# Mutating a nanobody against a DUF1440 protein

The target was a DUF1440 domain-containing protein from Hymenobacteraceae. Its site combined helices and loops, with several arginines beside a stretch of hydrophobic surface.

Target sequence: MKTKLKKQKKKYKDRGQNSIWQALGSGLAGAVAVTLIHETARRFIPDAPRMDVLGMRAIAKGMYKLDEQPPEANELFNWSIIGDLVSNTLYYSIGANGQQPWVKGTLLGSLAGIGGVVLPGPMGLGEEPSGRTPQTKAMTIAWYLLGGLVTAATAQAISQTNRNHRMPEDWAM

Starting nanobody (VHH): EVQLVESGGGVVQPGGSLRLSCVASRIFGPDYVIAWYRQTPGNQRDWLATILTEDLIYYADSVKGRFTVSRDNAKNTVYLQMNSLRPEDTALYYCRDVSDNYWGQGTLVTVSS

Backbone model:
Amino acid sequence: MKTKLKKQKKKYKDRGQNSIWQALGSGLAGAVAVTLIHETARRFIPDAPRMDVLGMRAIAKGMYKLDEQPPEANELFNWSIIGDLVSNTLYYSIGANGQQPWVKGTLLGSLAGIGGVVLPGPMGLGEEPSGRTPQTKAMTIAWYLLGGLVTAATAQAISQTNRNHRMPEDWAM
Amino acid sequence: EVQLVESGGGVVQPGGSLRLSCVASRIFGPDYVIAWYRQTPGNQRDWLATILTEDLIYYADSVKGRFTVSRDNAKNTVYLQMNSLRPEDTALYYCRDVSDNYWGQGTLVTVSS
């Protein structure tokens, strides 16, 4: 029993957990995936989610609460895109240490998608951009779930690469 | 594709008022973001105002207090009410769908002294 636990702890320790920077890179991959499908879908699908509109509303509303004027419309849109990328990168990176990446990615993606449907109304941002139709709600959840899954795949691939680098060192011993 | 048509431009004396309209070829719905701009010859377009919701509208300092934006969803129209007009407000006025970067053709406003 103690020998099996020691071997399991060594095997777990040797799985090559991702660094903070590798986790952020994995989160960035997921954030980029969400952004790409969102920006593509809204041009071709009439009821696609409009998370860009929610982003602009959130930034402007937050700035007014701080007695500051939001920037002109083009800058507000750019801030919305950059803010979504940064916040999604940080959010997805929470689950990107390489351990149970598919469970964490699915959970984080599902929570983000559901939150994107249900939170805008209570926040005073309007429910229509992310939830105008049942199809809009489904796409919102699906886009964020995709981001979580891309983060998971990236985190797993990086974790595997970390393990491969350690095998030659183990042999030299 | 969304087509935007501005109207309501014309000639007005200083201190006068004018209301511009921006009508879309498709129903915008409340989840679209519309902004107003103006352009004088030889210059870039200047941002004037953005409407995000009926309760979330903001303005450039140069027009704050004089210009008011409103929306009539039943007519699929966004309005720009311009009061206390000055000769420097003479320009070609545009509306824009911010996220999709669609622009109208513009409506000319002349404030002659």

Numbering runs sequentially along each chain, without an antibody scheme. All structures and outcomes here were computed, and none was checked at the bench.

## Round 1: G to S at position 29

The starting design served as the first lead, and its G29, in CDR1, made no steady target contact. Serine left predicted binding about where it was. It hydrogen-bonded to target R132, but a backbone bond to target Y64 disappeared elsewhere, perhaps cancelling the gain. The lead stayed unchanged.

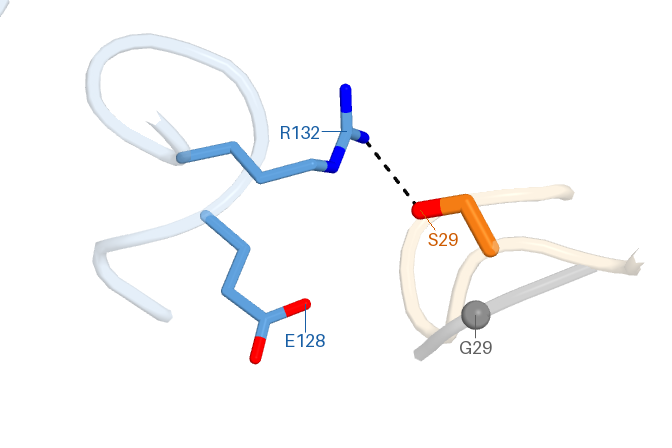
G to S at position 29 near target E128 and R132, with the old side chain gray, the new one orange and target residues blue. Each close-up shows one of several predicted models, with close polar atoms joined by dashes; the text goes by what most predictions agree on, which may be fewer bonds.

## Round 2: A to V at position 35, S to V at position 99

Binder A35 grazed target A73, while S99 in CDR3 hydrogen-bonded to target R42, R50 and D52 and rested against F77. The pair probably left the binder holding less tightly, by prediction, and was dropped. V35 found no steady partner and V99 touched only target M56, so the lost polar network was a likely cause.

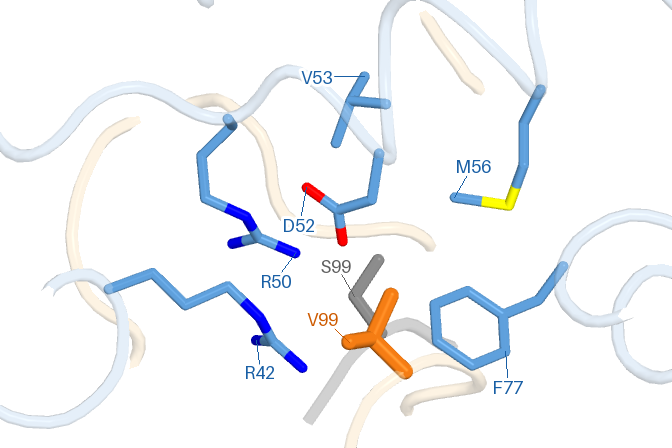
S to V at position 99, with target R42, R50, D52 and M56.

## Round 3: Y to L at position 59, S to T at position 99

Y59 in CDR2 bonded to target Q69 through its backbone, and S99 held its polar network. The variant was predicted to bind about as well and was not adopted. L59 kept the backbone bond, and T99 still bonded to target R42 and R50, suggesting that threonine's hydroxyl was an adequate substitute.

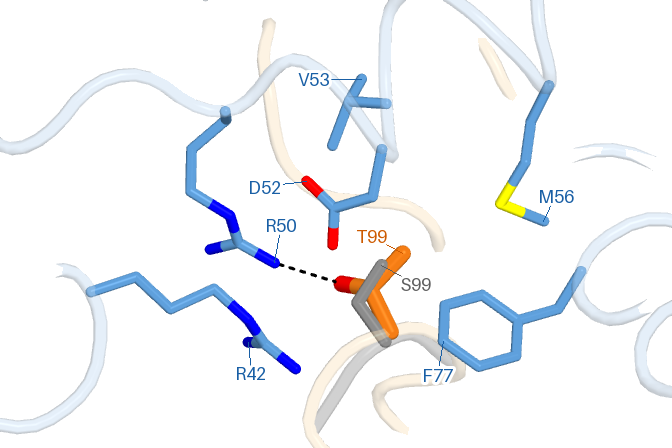
S to T at position 99, with target R42, R50, D52 and F77.

## Round 4: L to W at position 52, I to E at position 57

In CDR2, L52 nestled against target M56, R57 and L76, and the I57 backbone bonded to target Y64. The variant was expected to lose much of its affinity and was discarded. No reliable binding pose emerged. Tryptophan may have been too bulky, but the glutamate could also have contributed.

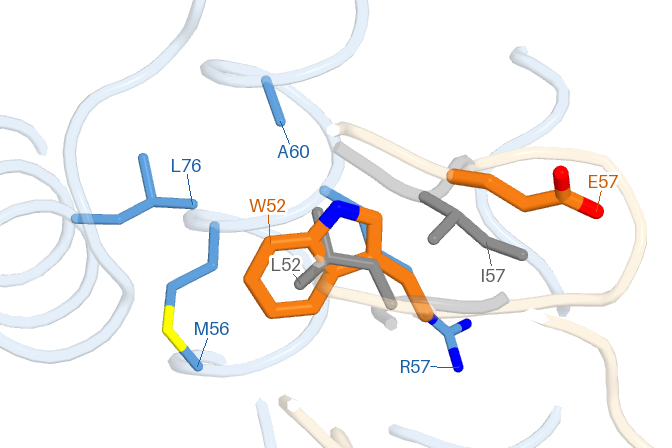
L to W at position 52 and I to E at position 57, with target M56, R57, A60 and L76.

## Round 5: L to V at position 52, V to Y at position 98

Binder L52 lay against target M56, R57 and L76, and V98 in CDR3 touched target A73. Expected binding was weaker than the current lead's, so neither mutation was kept. Y98 added hydrogen bonds to target N74, but the shorter V52 reached neither M56 nor L76, which may have outweighed them.

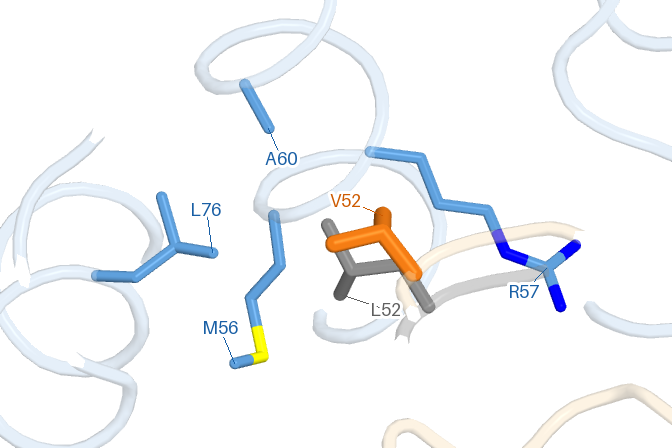
L to V at position 52, with target M56, R57, A60 and L76.

## Round 6: D to F at position 31, Y to W at position 58

D31 in CDR1 formed a salt bridge with target R132, while Y58 in CDR2 contacted target Y64, P70, P71 and L76. This form gripped less tightly in the model and was set aside. Both new rings found several partners, yet binder V33 lost target V53 and M56. The added bulk may have displaced neighboring contacts.

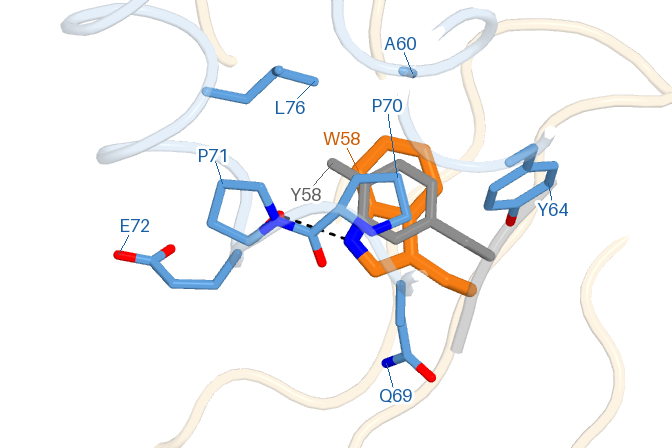
Y to W at position 58, with target A60, Q69, P70, P71 and L76.

## Round 7: S to K at position 99, D to W at position 100

Beside the hydrogen bonds of binder S99, D100 paired with target R42. Placed in the current lead, these mutations shifted predicted binding unfavorably and were rejected. K99 brought a positive charge close to target R50, and W100 leaned on target R42 and R43 without a salt bridge. Both plausibly suited these arginines poorly.

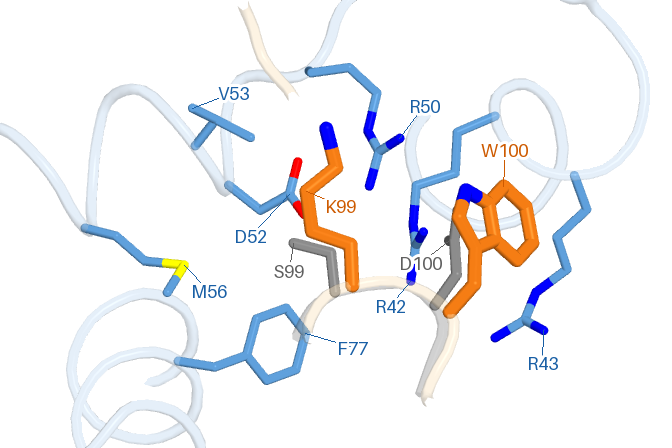
S to K at position 99 and D to W at position 100, with target R42, R43, R50 and V53.

## Round 8: L to I at position 52

This mutation changed only the leucine that met target M56, R57 and L76. In the model, it probably left the binder holding just as tightly, and the lead stood. I52 retained target R57 and L76 while binder V98 picked up M56, which may have compensated.

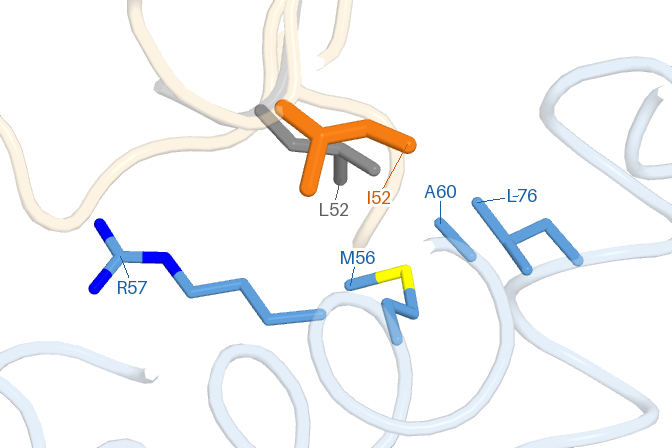
L to I at position 52, with target M56, R57, A60 and L76.

## Round 9: L to D at position 52, S to T at position 99

Binder L52 covered target M56 and L76, and S99 bonded to target R42, R50 and D52. The variant was predicted to bind far worse and was discarded. It had no dependable pose. Since threonine had been tolerated in round 3, the likelier cause was a charge placed against hydrophobic surface.

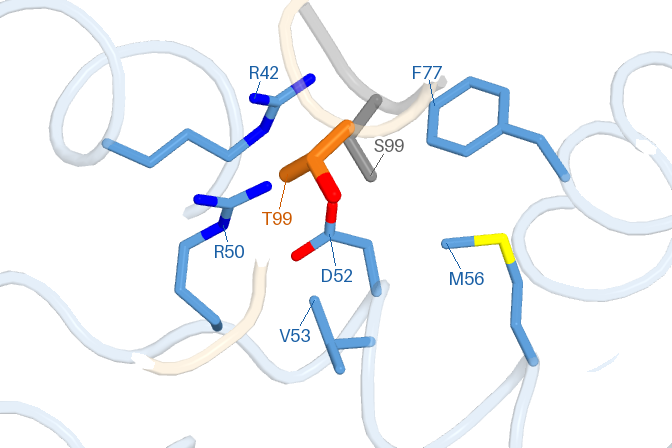
S to T at position 99, laid onto the earlier design's pose, with target R42, R50, D52 and F77.

## Round 10: Y to D at position 32, T to D at position 53

Y32 in CDR1 brushed target R50, and T53 in CDR2 rested on target R57. The variant was expected to gain affinity and became the current lead. Each aspartate formed a salt bridge with its neighboring arginine. Charge complementarity was the likely reason, though neither mutation was tried alone.

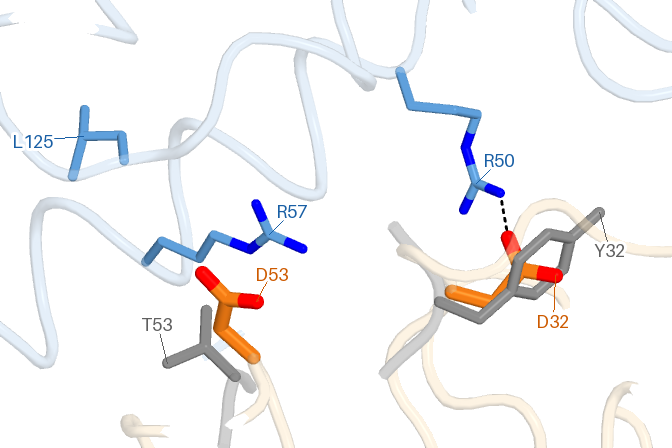
Y to D at position 32 and T to D at position 53, with target R50, R57 and L125.

## Round 11: D to E at position 53, S to M at position 99

The new D53 paired with target R57, and binder S99 still held its polar network. Expected binding was far weaker than the current lead's, so both mutations were dropped. With no trustworthy pose, the cause stayed unclear: glutamate's extra length or the loss of the small hydroxyl side chain could have mattered.

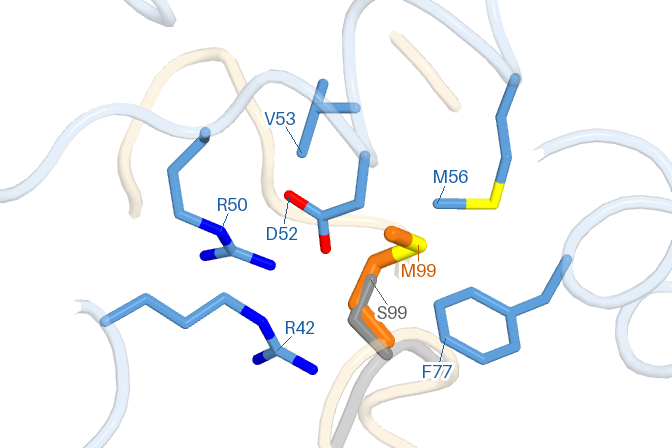
S to M at position 99, laid onto the earlier design's pose, with target R42, R50, D52 and F77.

## Round 12: G to S at position 29, D to L at position 31

In the current lead, G29 had no steady partner and D31 touched target V53 and P129. This form was modelled to grip more tightly and took over as lead. Neither new residue made a steady contact, and binder D32 lost its salt bridge, so the contacts did not explain the gain.

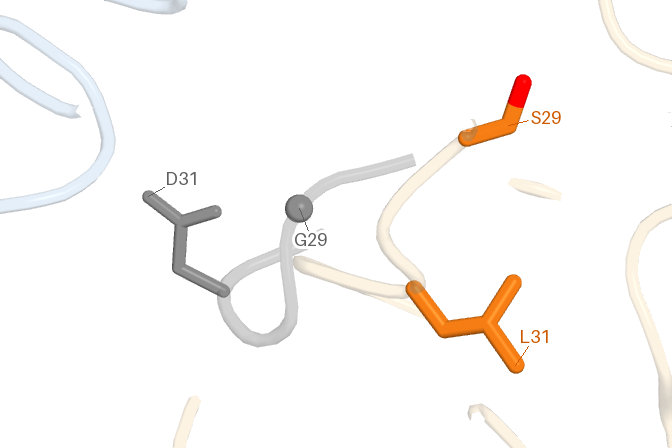
G to S at position 29 and D to L at position 31, with the old binder laid onto the new pose.

## Round 13: T to W at position 50

T50 in CDR2 only just reached target A73. Tryptophan shifted predicted binding very unfavorably and was rejected. It contacted target A60, P70, P71, A73 and L76, but so large a ring may have crowded the interface.

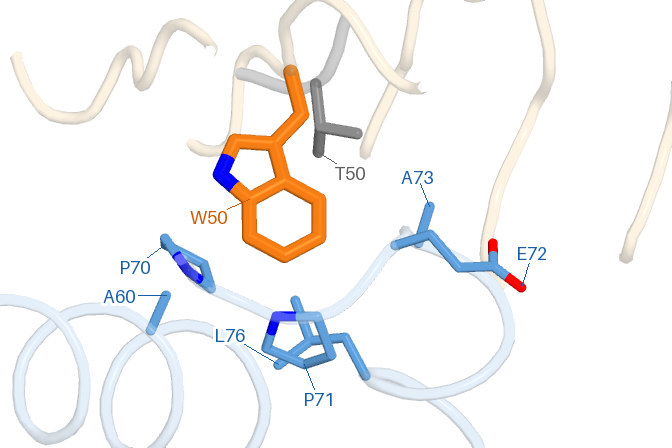
T to W at position 50, with target A60, P70, P71, A73 and L76.

## Round 14: R to L at position 96, V to I at position 98

In CDR3, R96 hydrogen-bonded to target N74 and V98 touched target A73 and F77. By prediction, the pair probably left binding just as tight, so the lead remained. L96 gave up the bond while I98 added packing against N74, possibly an even trade.

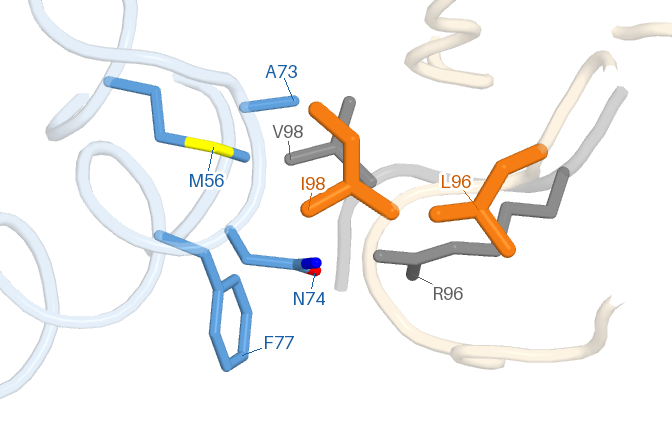
R to L at position 96 and V to I at position 98, with target A73, N74 and F77.

## Round 15: Y to L at position 58

Binder Y58 sat against target Y64 and P70 and bonded to the P71 backbone. The variant was predicted to bind better and became the current lead. L58 lost that bond but kept both packing partners and added target A60, while binder D32 regained its bridge to target R50. A smaller hydrophobic side chain may have let the binder settle more comfortably.

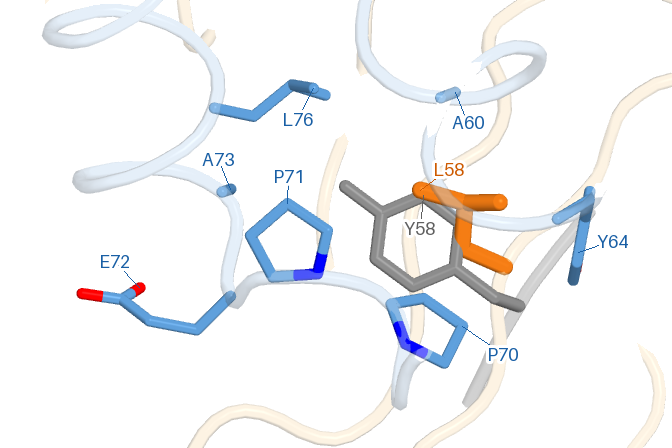
Y to L at position 58, with target A60, Y64, P70 and P71.

## Round 16: A to L at position 35, S to A at position 99

Binder A35 skimmed target A73, and S99 bonded to target R42 and D52. The variant was expected to lose a great deal of affinity and was discarded. L35 pressed against A73, A99 lost both bonds, and binder D32 lost its salt bridge. Crowding, the missing hydroxyl or both could have been responsible.

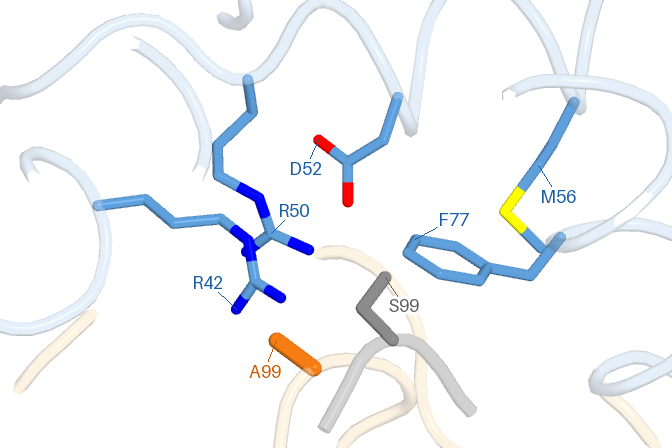
S to A at position 99, with target R42, R50 and D52.

## The final design and what the target wants

The overall best came from round 15 and was predicted to bind far better than the start. It carried S29, L31, D32, D53 and L58.

Final sequence: EVQLVESGGGVVQPGGSLRLSCVASRIFSPLDVIAWYRQTPGNQRDWLATILDEDLILYADSVKGRFTVSRDNAKNTVYLQMNSLRPEDTALYYCRDVSDNYWGQGTLVTVSS

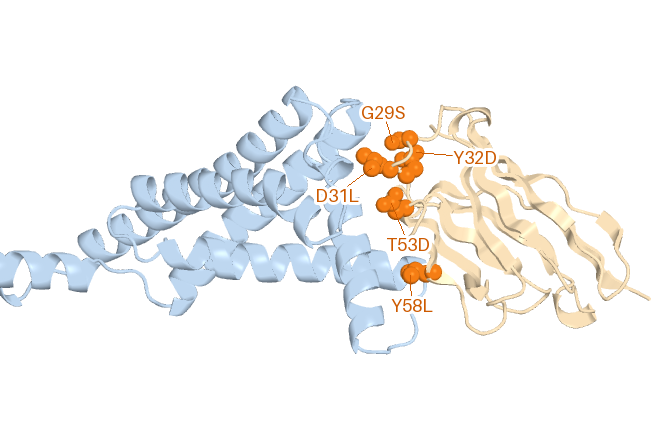
The final complex, with the target pale blue, the binder pale orange and side chains that differ from the start as orange spheres.

The predictions favored medium-sized hydrophobic side chains in the middle of the interface: leucine or isoleucine at binder position 52 against target L76, and leucine at 58 against target A60, Y64 and P70. Binder V33, L56 and V98 added packing, and L31 ended up against target R50, E128, P129 and R132.

Around that, they favored acids facing arginines, with binder D32 at target R50, D53 at target R57, and D100 at target R42 and R43. Position 99 did best with a small hydroxyl side chain, although it was never mutated alone.

They disfavored tryptophan at binder position 50. With less certainty, because the mutations came in pairs, they also disfavored tryptophan at 52, 58 or 100, a shorter or charged residue at 52, added bulk at 35, and a positive charge near target R50.